Biochemist: The target is a thioredoxin-like protein from Bilateria, with this sequence: MSYMLPHLHNGWQVDQAILSEEDRAIVIRFGHDWDPTCMKMDEVLYSIAEKVKNFAVIYLVDITEVPDFNKMYELYDPCTVMFFFRNKHIMIDLGTGNNNKINWTMEDKQEMIDIVETVYRGARKGRGLVVSPKDYSTKYRY

The starting minibinder is: GSSAKVKDIELRLKIDVKEDKDGNEFYVAFLDLEEDGISYRIPSPPAADKSEEEVKADFVALVREQLKAAGMDDVIDEILAAVIEMLKQ

Here is the predicted structure of the unmutated complex.
């Protein structure tokens, strides 16, 4: 399996990535590059990267290498995916009670595509919070 | 870590020792490839039952697979030679 997505190595690079796109969403996976949970998420993210490239760009961050955001975003899970648009953190209501992030491995590629597209469309309209097309309230791993 | 350059690609290799929740140590290897300001990372999968030498050997095979999947066939042999050399330290 391939895990080759753009990788950011310090806080400055993360800040620049979040600022880098005027018209695309920024998707960042924070976690441990060696962790099996992150590796599964990264596989999904890699598989969709080309499909979502017109409205999103995806970056990987190792939270040991880049600890700068750990307290701010409460990055205590092995794998966390967050969304940004025009230097703003975009929240998503997944039905889980945590609107700030996806902190489990989302194994379904189409569900991830749908989430990324939903974030993009809502953020373009000026929304800071979007609603997921699927309800994950019955999912475990929060 | 060790570094090398193949054409315009900067390579950096790192081997770390990590600990699982049960306190068992395992080796991980990372290869970073940077071209035109964009960096990519190939991590080894965790393998608690493997020695450092086994992790290194398995990592060479993994890097080959990842480079083929990424369409980097024109530099794969040169990169692998550099990785093998860097693993000798």
């Amino acid at each position: 399996m391939s895990y080759m997505l753009p990788h950011l190595h310090n806080g400055w690079q993360v800040d620049q990535a979040i600022l880098s796109e005027e018209d695309r969403a920024i998707v960042i996976r924070f976690g441990h590059d060696w962790d099996p949970t992150c590796m599964k998420m990264d596989e999904v993210l890699y598989s969709i990267a080309e499909k979502v490239k017109n409205f999103a760009v995806i970056y990987l961050v190792d939270i040991t290498e880049v600890p700068d955001f750990n307290k701010m975003y409460e990055l205590y899970d092995p794998c966390t995916v967050m969304f940004f648009f025009r230097n703003k953190h975009i929240m998503i209501d997944l039905g889980t009670g945590n609107n700030n992030k996806i902190n489990w491995t989302m194994e379904d590629k189409q569900e991830m595509i749908d989430i990324v597209e939903t974030v993009y469309r809502g953020a373009r309209k000026g929304r800071g919070l979007v609603v997921s097309p699927k309800d994950y309230s019955t999912k475990y791993r929060y | 870590g060790s570094s090398a350059k193949v054409k315009d690609i900067e390579l950096r290799l790192k081997i770390d020792v990590k600990e699982d929740k049960d306190g068992n140590e395992f080796y991980v290897a990372f290869l970073d490839l940077e071209e035109d300001g964009i960096s990519y990372r190939i991590p080894s999968p965790p393998a608690a039952d493997k020695s450092e030498e086994e992790v290194k050997a398995d990592f060479v095979a993994l890097v080959r697979e990842q480079l083929k999947a990424a369409g980097m066939d024109d530099v794969i042999d040169e990169i692998l030679a550099a990785v093998i050399e860097m693993l000798k330290q």

Structural biologist: All the structures and effects we discuss come from computation, not experiment.

Biochemist: What happens with p.Asp32Glu and p.Gln66Arg in the binder?

Structural biologist: The pair is predicted to be severely damaging, so the starting design remains our reference. Binder Asp32, in strand 3, grazes target His9, while Gln66, in helix 1, hydrogen-bonds to target Ser2 and the backbone of Met1 and Tyr3. The mutant cannot be placed reliably, leaving the cause unclear.

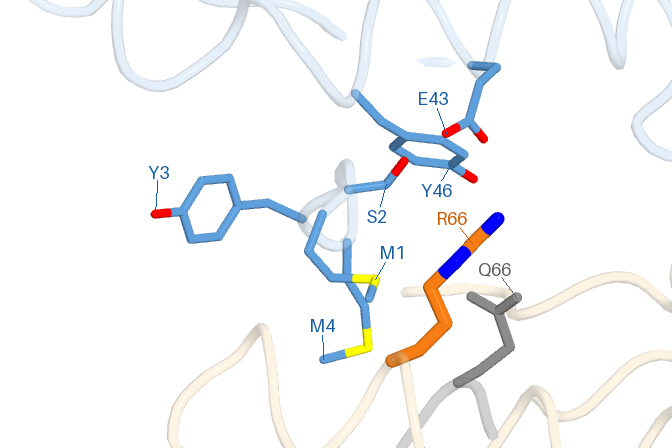
Binder p.Gln66Arg, old side chain gray and new orange, with target Met1, Ser2, Tyr3, Glu43 and Tyr46 in blue. Here and below, any dashes link polar atoms that lie close in one sampled model; only those that persist from model to model count as bonds in the text.

Biochemist: And p.Pro43Gln with p.Gln66Arg?

Structural biologist: That comes out far behind in the prediction. Binder Pro43, in strand 4, rests against target Tyr3 and Asp33. A longer glutamine may fit poorly there, but no dependable pose shows what either new residue does.

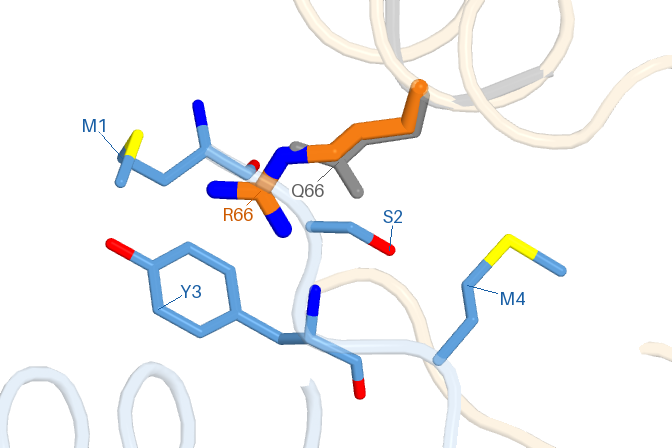
Binder p.Gln66Arg, overlaid on the reference pose, with target Met1 through Met4.

Biochemist: What about p.Pro43Gln with p.Ala70Ser?

Structural biologist: Strongly deleterious, by the prediction. Binder Ala70, in helix 1, only brushes target Met4, and the mutant's placement is uncertain. Gln43 is common to two poor results, which makes it a suspect without isolating it.

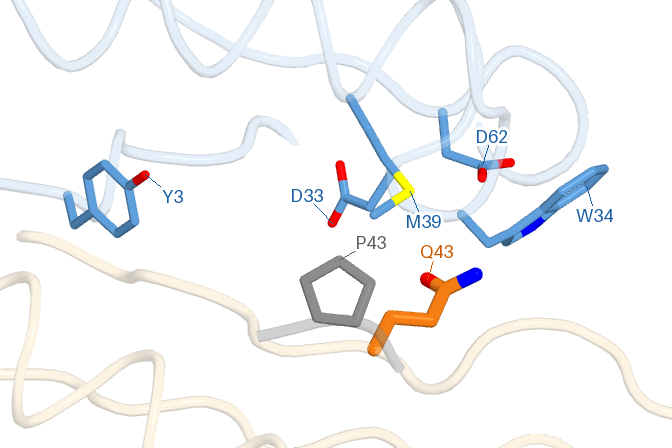
Binder p.Pro43Gln with target Tyr3, Asp33, Trp34 and Met39.

Biochemist: Suppose p.Glu35Ile accompanies p.Gln66Arg.

Structural biologist: This mutant comes out ahead in the prediction and becomes the reference. Binder Arg66 trades glutamine's hydrogen bonds for a salt bridge with target Glu43, plus a hydrogen bond and packing with Tyr46. In binder strand 3, Glu35 has no steady partner, whereas Ile35 grazes target Met1. Since Arg66 also appears in two poor mutants, the credit goes to the pair.

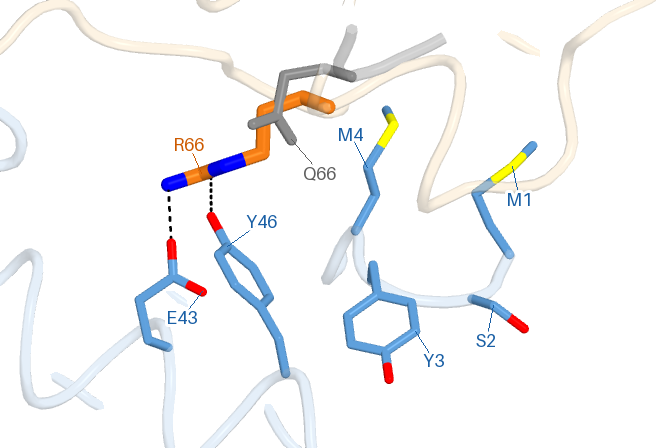
Binder p.Gln66Arg with target Met1 through Met4, Glu43 and Tyr46.

Biochemist: From there, how do p.Phe26Tyr and p.Tyr40Asn fare?

Structural biologist: They are predicted to be highly damaging. Binder Phe26, in a loop, leans on target Trp34, and Tyr40, in strand 4, covers target Met1, Met4, Leu5 and Pro6. Small, polar asparagine probably cannot cover that greasy patch, though the mutant has no trustworthy pose and either mutation could be responsible.

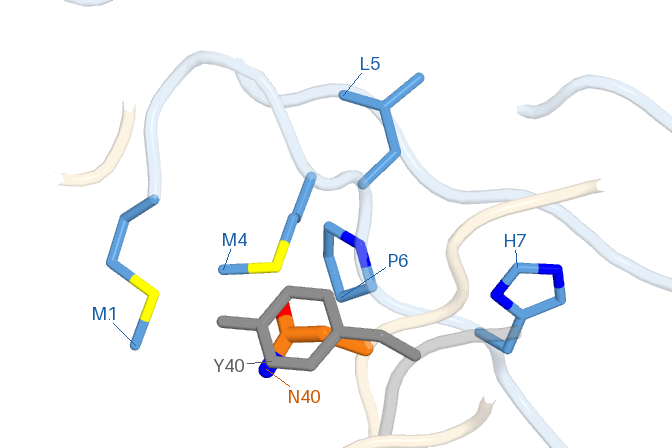
Binder p.Tyr40Asn with target Met1, Met4, Leu5 and Pro6.

Biochemist: What does p.Ser39Leu do alone?

Structural biologist: It falls far behind the reference in the prediction. Binder Ser39, in strand 4, pairs backbone to backbone with target His7 and hydrogen-bonds to His9. No reliable complex emerges with leucine, which is bulkier and lacks a hydroxyl, so I infer that a small polar side chain suits this spot.

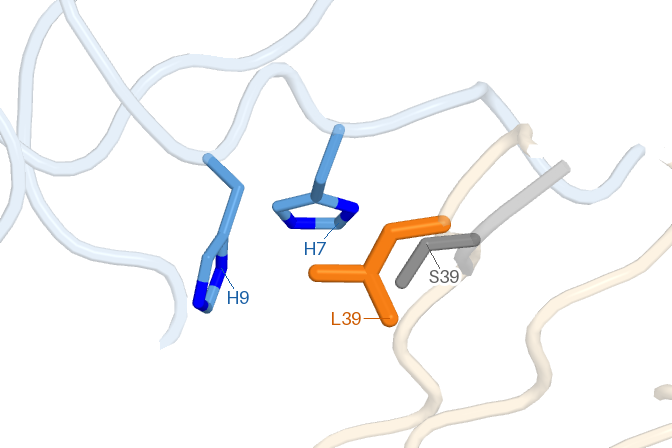
Binder p.Ser39Leu with target His7 and His9.

Biochemist: And p.Phe30Arg?

Structural biologist: That is predicted to be strongly deleterious. Binder Phe30, in strand 3, lightly touches target Asp33 and Trp34, and arginine keeps only the slight Asp33 contact. Meanwhile binder Arg41 loses its packing and salt bridge with target Asp33 and gains a hydrogen bond to His9. The added positive charge may disturb its neighbour.

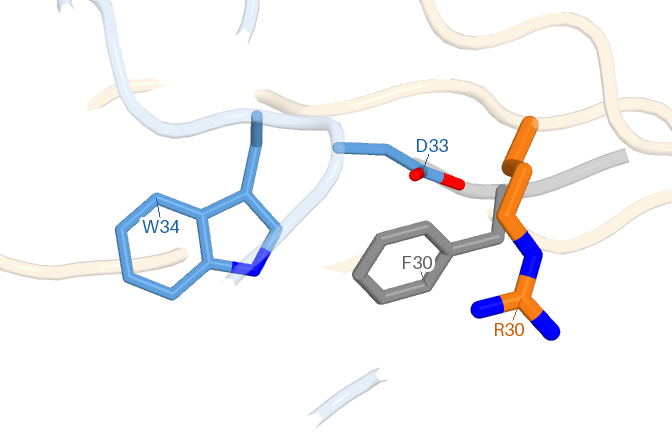
Binder p.Phe30Arg with target Asp33 and Trp34.

Biochemist: How about p.Phe26Trp with p.Tyr40Met?

Structural biologist: The prediction puts that mutant far behind. It enlarges the binder ring facing target Trp34 and swaps the ring over target Met4, Leu5 and Pro6 for a flexible chain. Hydrophobicity alone may not suffice, but its contacts are too uncertain to read.

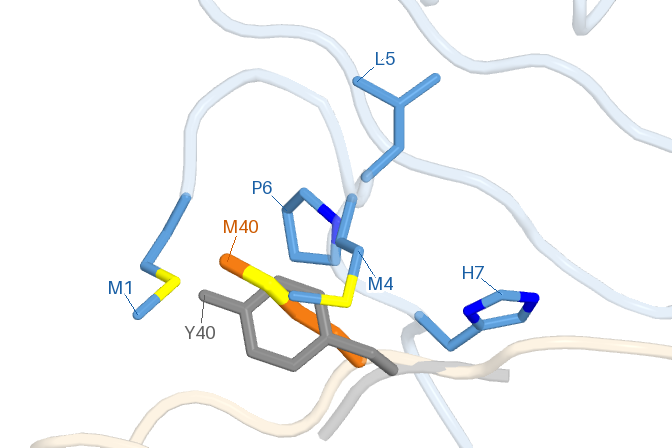
Binder p.Tyr40Met with target Met1, Met4, Leu5 and Pro6.

Biochemist: And if p.Tyr40Met comes with p.Leu33Val?

Structural biologist: Again the predicted effect is severely damaging. Binder Leu33, in strand 3, only skims target Met4, and the mutant has no convincing placement. Losing the broad packing of binder Tyr40 is a plausible cause, although valine could also unsettle the binder's fold.

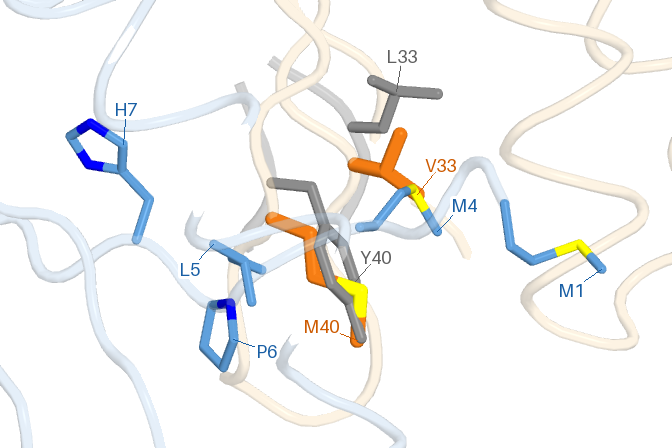
Binder p.Tyr40Met and p.Leu33Val with target Met1 and Met4 through His7.

Biochemist: What comes of p.Pro43Thr with p.Ala70Ser?

Structural biologist: They are predicted to be advantageous, and both join the reference. Binder Pro43 sits against target Asp33 and Met39, whereas Thr43 hydrogen-bonds to Asp33 and packs against both Asp33 and Trp34. At binder position 70, packing against target Met4 gives way to a hydrogen bond with the Tyr3 backbone. Binder Lys18 and Pro46 also gain contacts with target Trp34 and Met39, respectively.

In exchange, binder Arg41 loses its packing and salt bridge with target Asp33, and binder Arg66 its bridge to target Glu43. The new hydroxyl bonds may outweigh that, though neither mutation is isolated. Compact threonine seems to fit better than glutamine, but those mutants have different backgrounds.

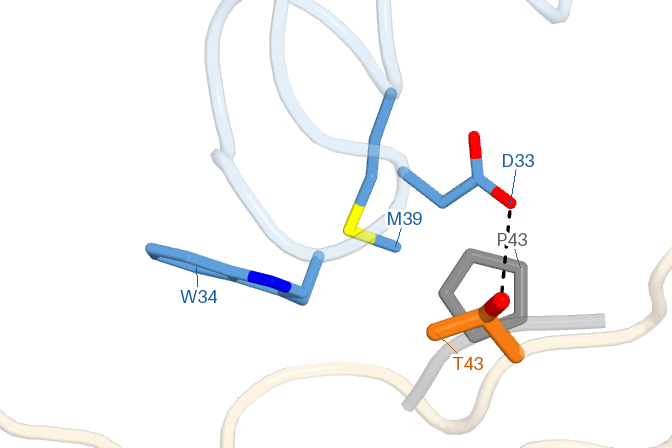
Binder p.Pro43Thr with target Asp33, Trp34 and Met39.

Biochemist: How does p.Arg41Phe compare with that reference?

Structural biologist: It comes out far behind in the prediction. Binder Arg41, in strand 4, lies against target His7 and forms a salt bridge with Glu65. Phenylalanine cannot pair with that charge, which may be why no credible pose appears.

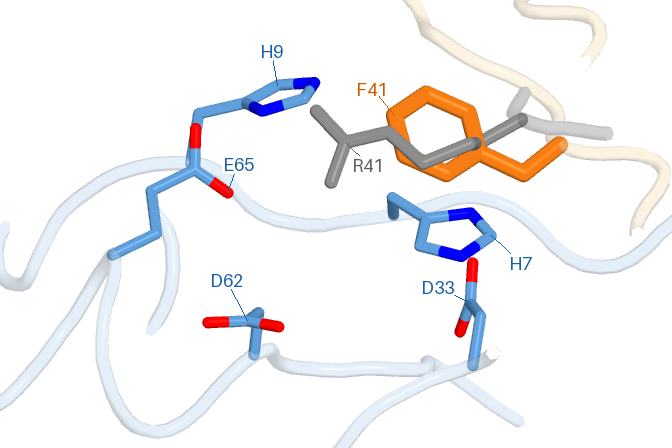
Binder p.Arg41Phe with target His7, Asp33, Asp62 and Glu65.

Biochemist: And p.Tyr40Gln together with p.Arg41Tyr?

Structural biologist: The pair is predicted to be highly deleterious. The binder gives up both the ring over target Met4, Leu5 and Pro6 and the charge facing target Glu65. Either loss could matter, and the new arrangement is unresolved.

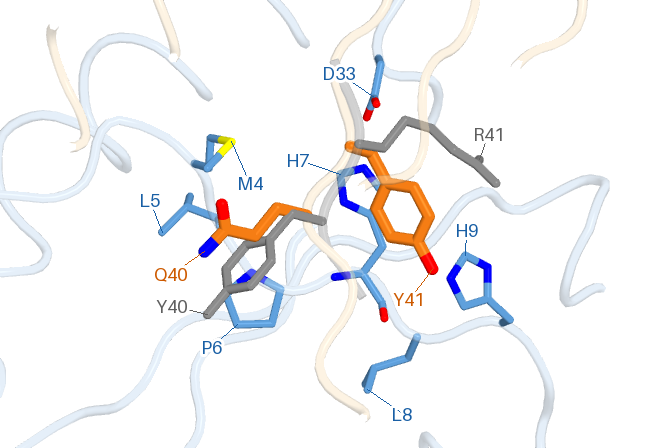
Binder p.Arg41Tyr and p.Tyr40Gln, overlaid on the reference pose, with target Met4 through His9 and Asp33.

Biochemist: What about p.Lys18Pro?

Structural biologist: It is predicted to be beneficial and is carried forward. Lysine and proline both touch target Trp34 from this binder loop, and binder Pro45 loses contact with target Met39, so the contacts do not explain the gain. Proline might stiffen the loop in a useful shape.

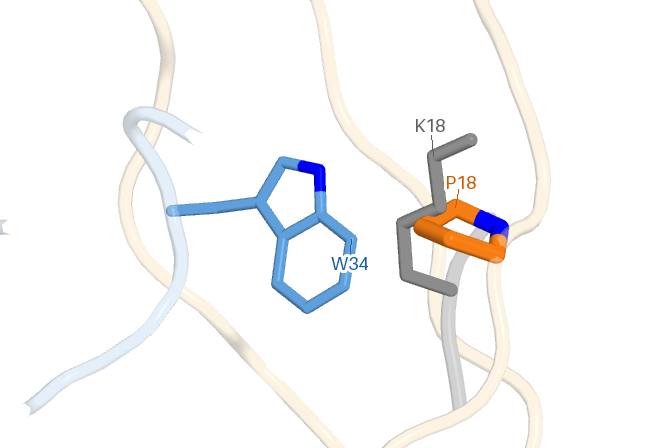
Binder p.Lys18Pro with target Trp34.

Biochemist: How do p.Tyr40Phe and p.Ser44Ile do?

Structural biologist: Far behind the new reference, in the prediction. Binder Phe40 still covers target Met4, Leu5 and Pro6, but both it and binder Met72 lose target Met1. Binder loop position 44 only grazes target Trp34, before and after. The tyrosine hydroxyl may help hold the target's N-terminus, although isoleucine could share the blame.

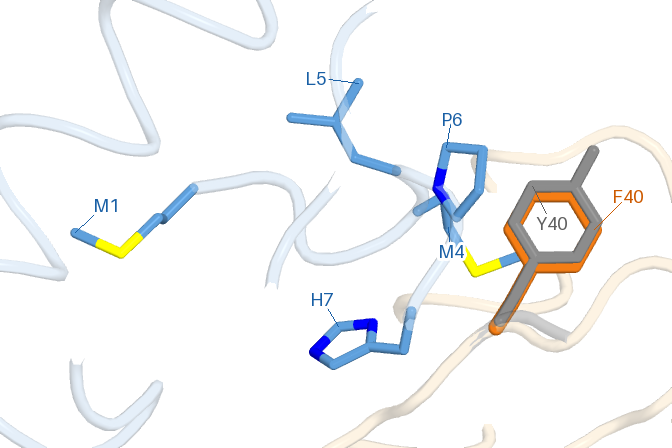
Binder p.Tyr40Phe with target Met1, Met4, Leu5 and Pro6.

Biochemist: And p.Phe30Asp?

Structural biologist: That is predicted to be damaging, plainly but not drastically. Binder Phe30 packs against target Trp34 in this reference, while aspartate makes no lasting contact. Taken with the arginine result, this suggests a preference for a nonpolar ring over either charge.

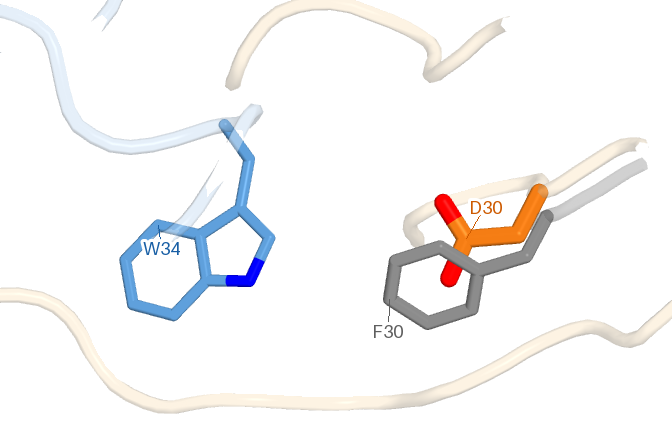
Binder p.Phe30Asp with target Trp34.

Biochemist: What does p.Arg41Lys do?

Structural biologist: The prediction is strongly deleterious. Binder Lys41 still touches target His7 but lacks the bridge to Glu65, and binder Ile38 loses target Pro6. New contacts from binder Pro45, Pro46 and Arg66 to target Met39, Pro36 and Tyr46, respectively, do not compensate. Arginine's reach and forked tip seem to matter beyond its charge.

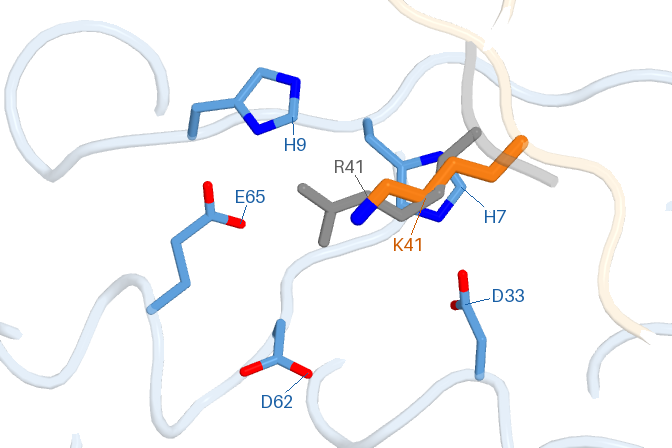
Binder p.Arg41Lys with target His7, Asp33, Asp62 and Glu65.

Biochemist: And p.Phe26Arg with p.Tyr40Phe?

Structural biologist: That mutant is predicted to be severely damaging. Binder Arg26 gives up phenylalanine's contact with target Trp34 and finds no steady replacement, while binder Phe40 again misses target Met1. Packing thins in both regions, so I cannot separate the effects.

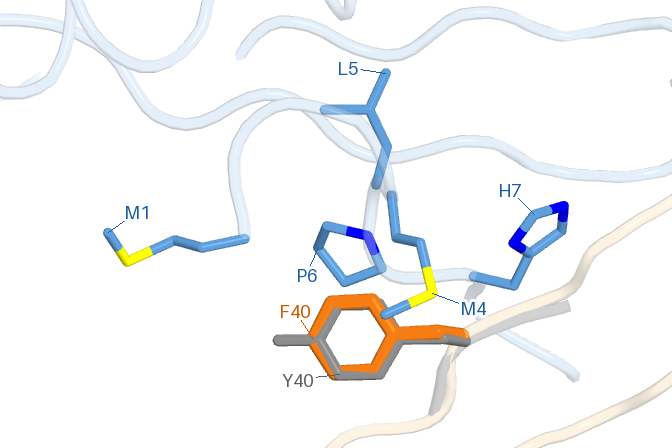
Binder p.Tyr40Phe with target Met1 and Met4 through His7.

Biochemist: What about p.Phe26Met with p.Ser39Leu?

Structural biologist: They come out far behind in the prediction. Binder Met26 keeps the contact with target Trp34. Binder Leu39 retains the backbone bond to target His7, but merely packs against His9 where serine hydrogen-bonds. Leucine also fares badly alone, so that lost bond is a likely contributor.

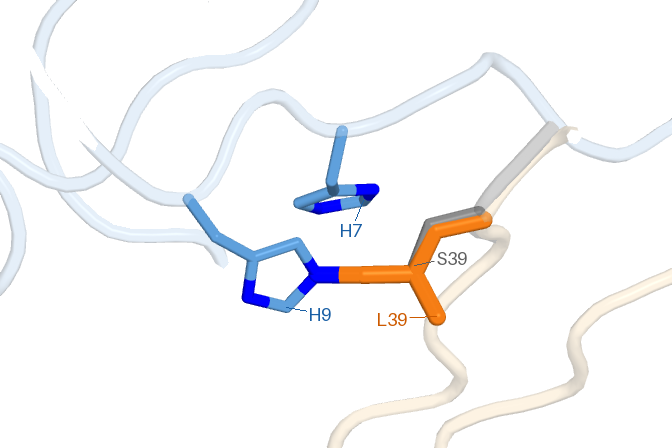
Binder p.Ser39Leu with target His7 and His9.

Biochemist: Which design is best overall?

Structural biologist: The one carrying p.Lys18Pro, p.Glu35Ile, p.Pro43Thr, p.Gln66Arg and p.Ala70Ser. It comes out far ahead of the start in the prediction, with a confidently modelled interface. Its sequence is: GSSAKVKDIELRLKIDVPEDKDGNEFYVAFLDLEIDGISYRITSPPAADKSEEEVKADFVALVRERLKASGMDDVIDEILAAVIEMLKQ

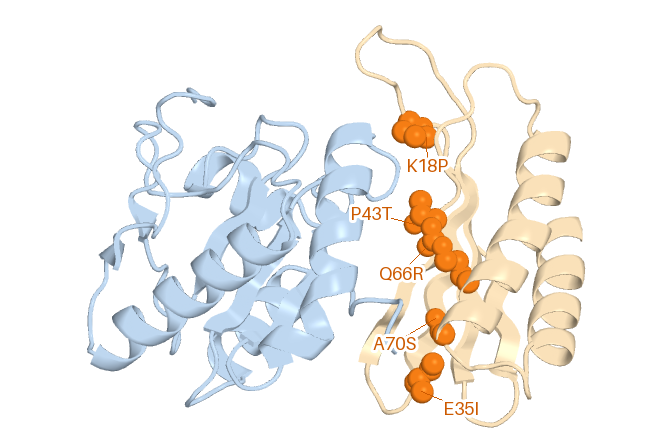
The whole final complex, target pale blue and binder pale orange, with side chains that differ from the start as orange spheres.

Biochemist: So what does this target want from a binder?

Structural biologist: The predictions favor a strand laid along the target's N-terminal loop. On it, small, polar Ser39 bonds to target His7 and His9, Tyr40 covers target Met1, Met4, Leu5 and Pro6, and Arg41 reaches target Glu65. Binder Ile38 and Ile42 add hydrophobic packing on either side.

They also favor a largely nonpolar cradle for target Trp34, built from binder Pro18, Phe26, Val28, Phe30 and Pro46. Small hydroxyl side chains at binder positions 43 and 70 help as a pair. So do Ile35 and Arg66, though neither is among the final design's main contacts.

The clearest things to avoid in the binder are leucine at 39, either charge at 30, and replacing Arg41, even with lysine. Glutamine at 43 and replacements of Phe26 or Tyr40 also look unfavorable, though that evidence comes only from paired mutations.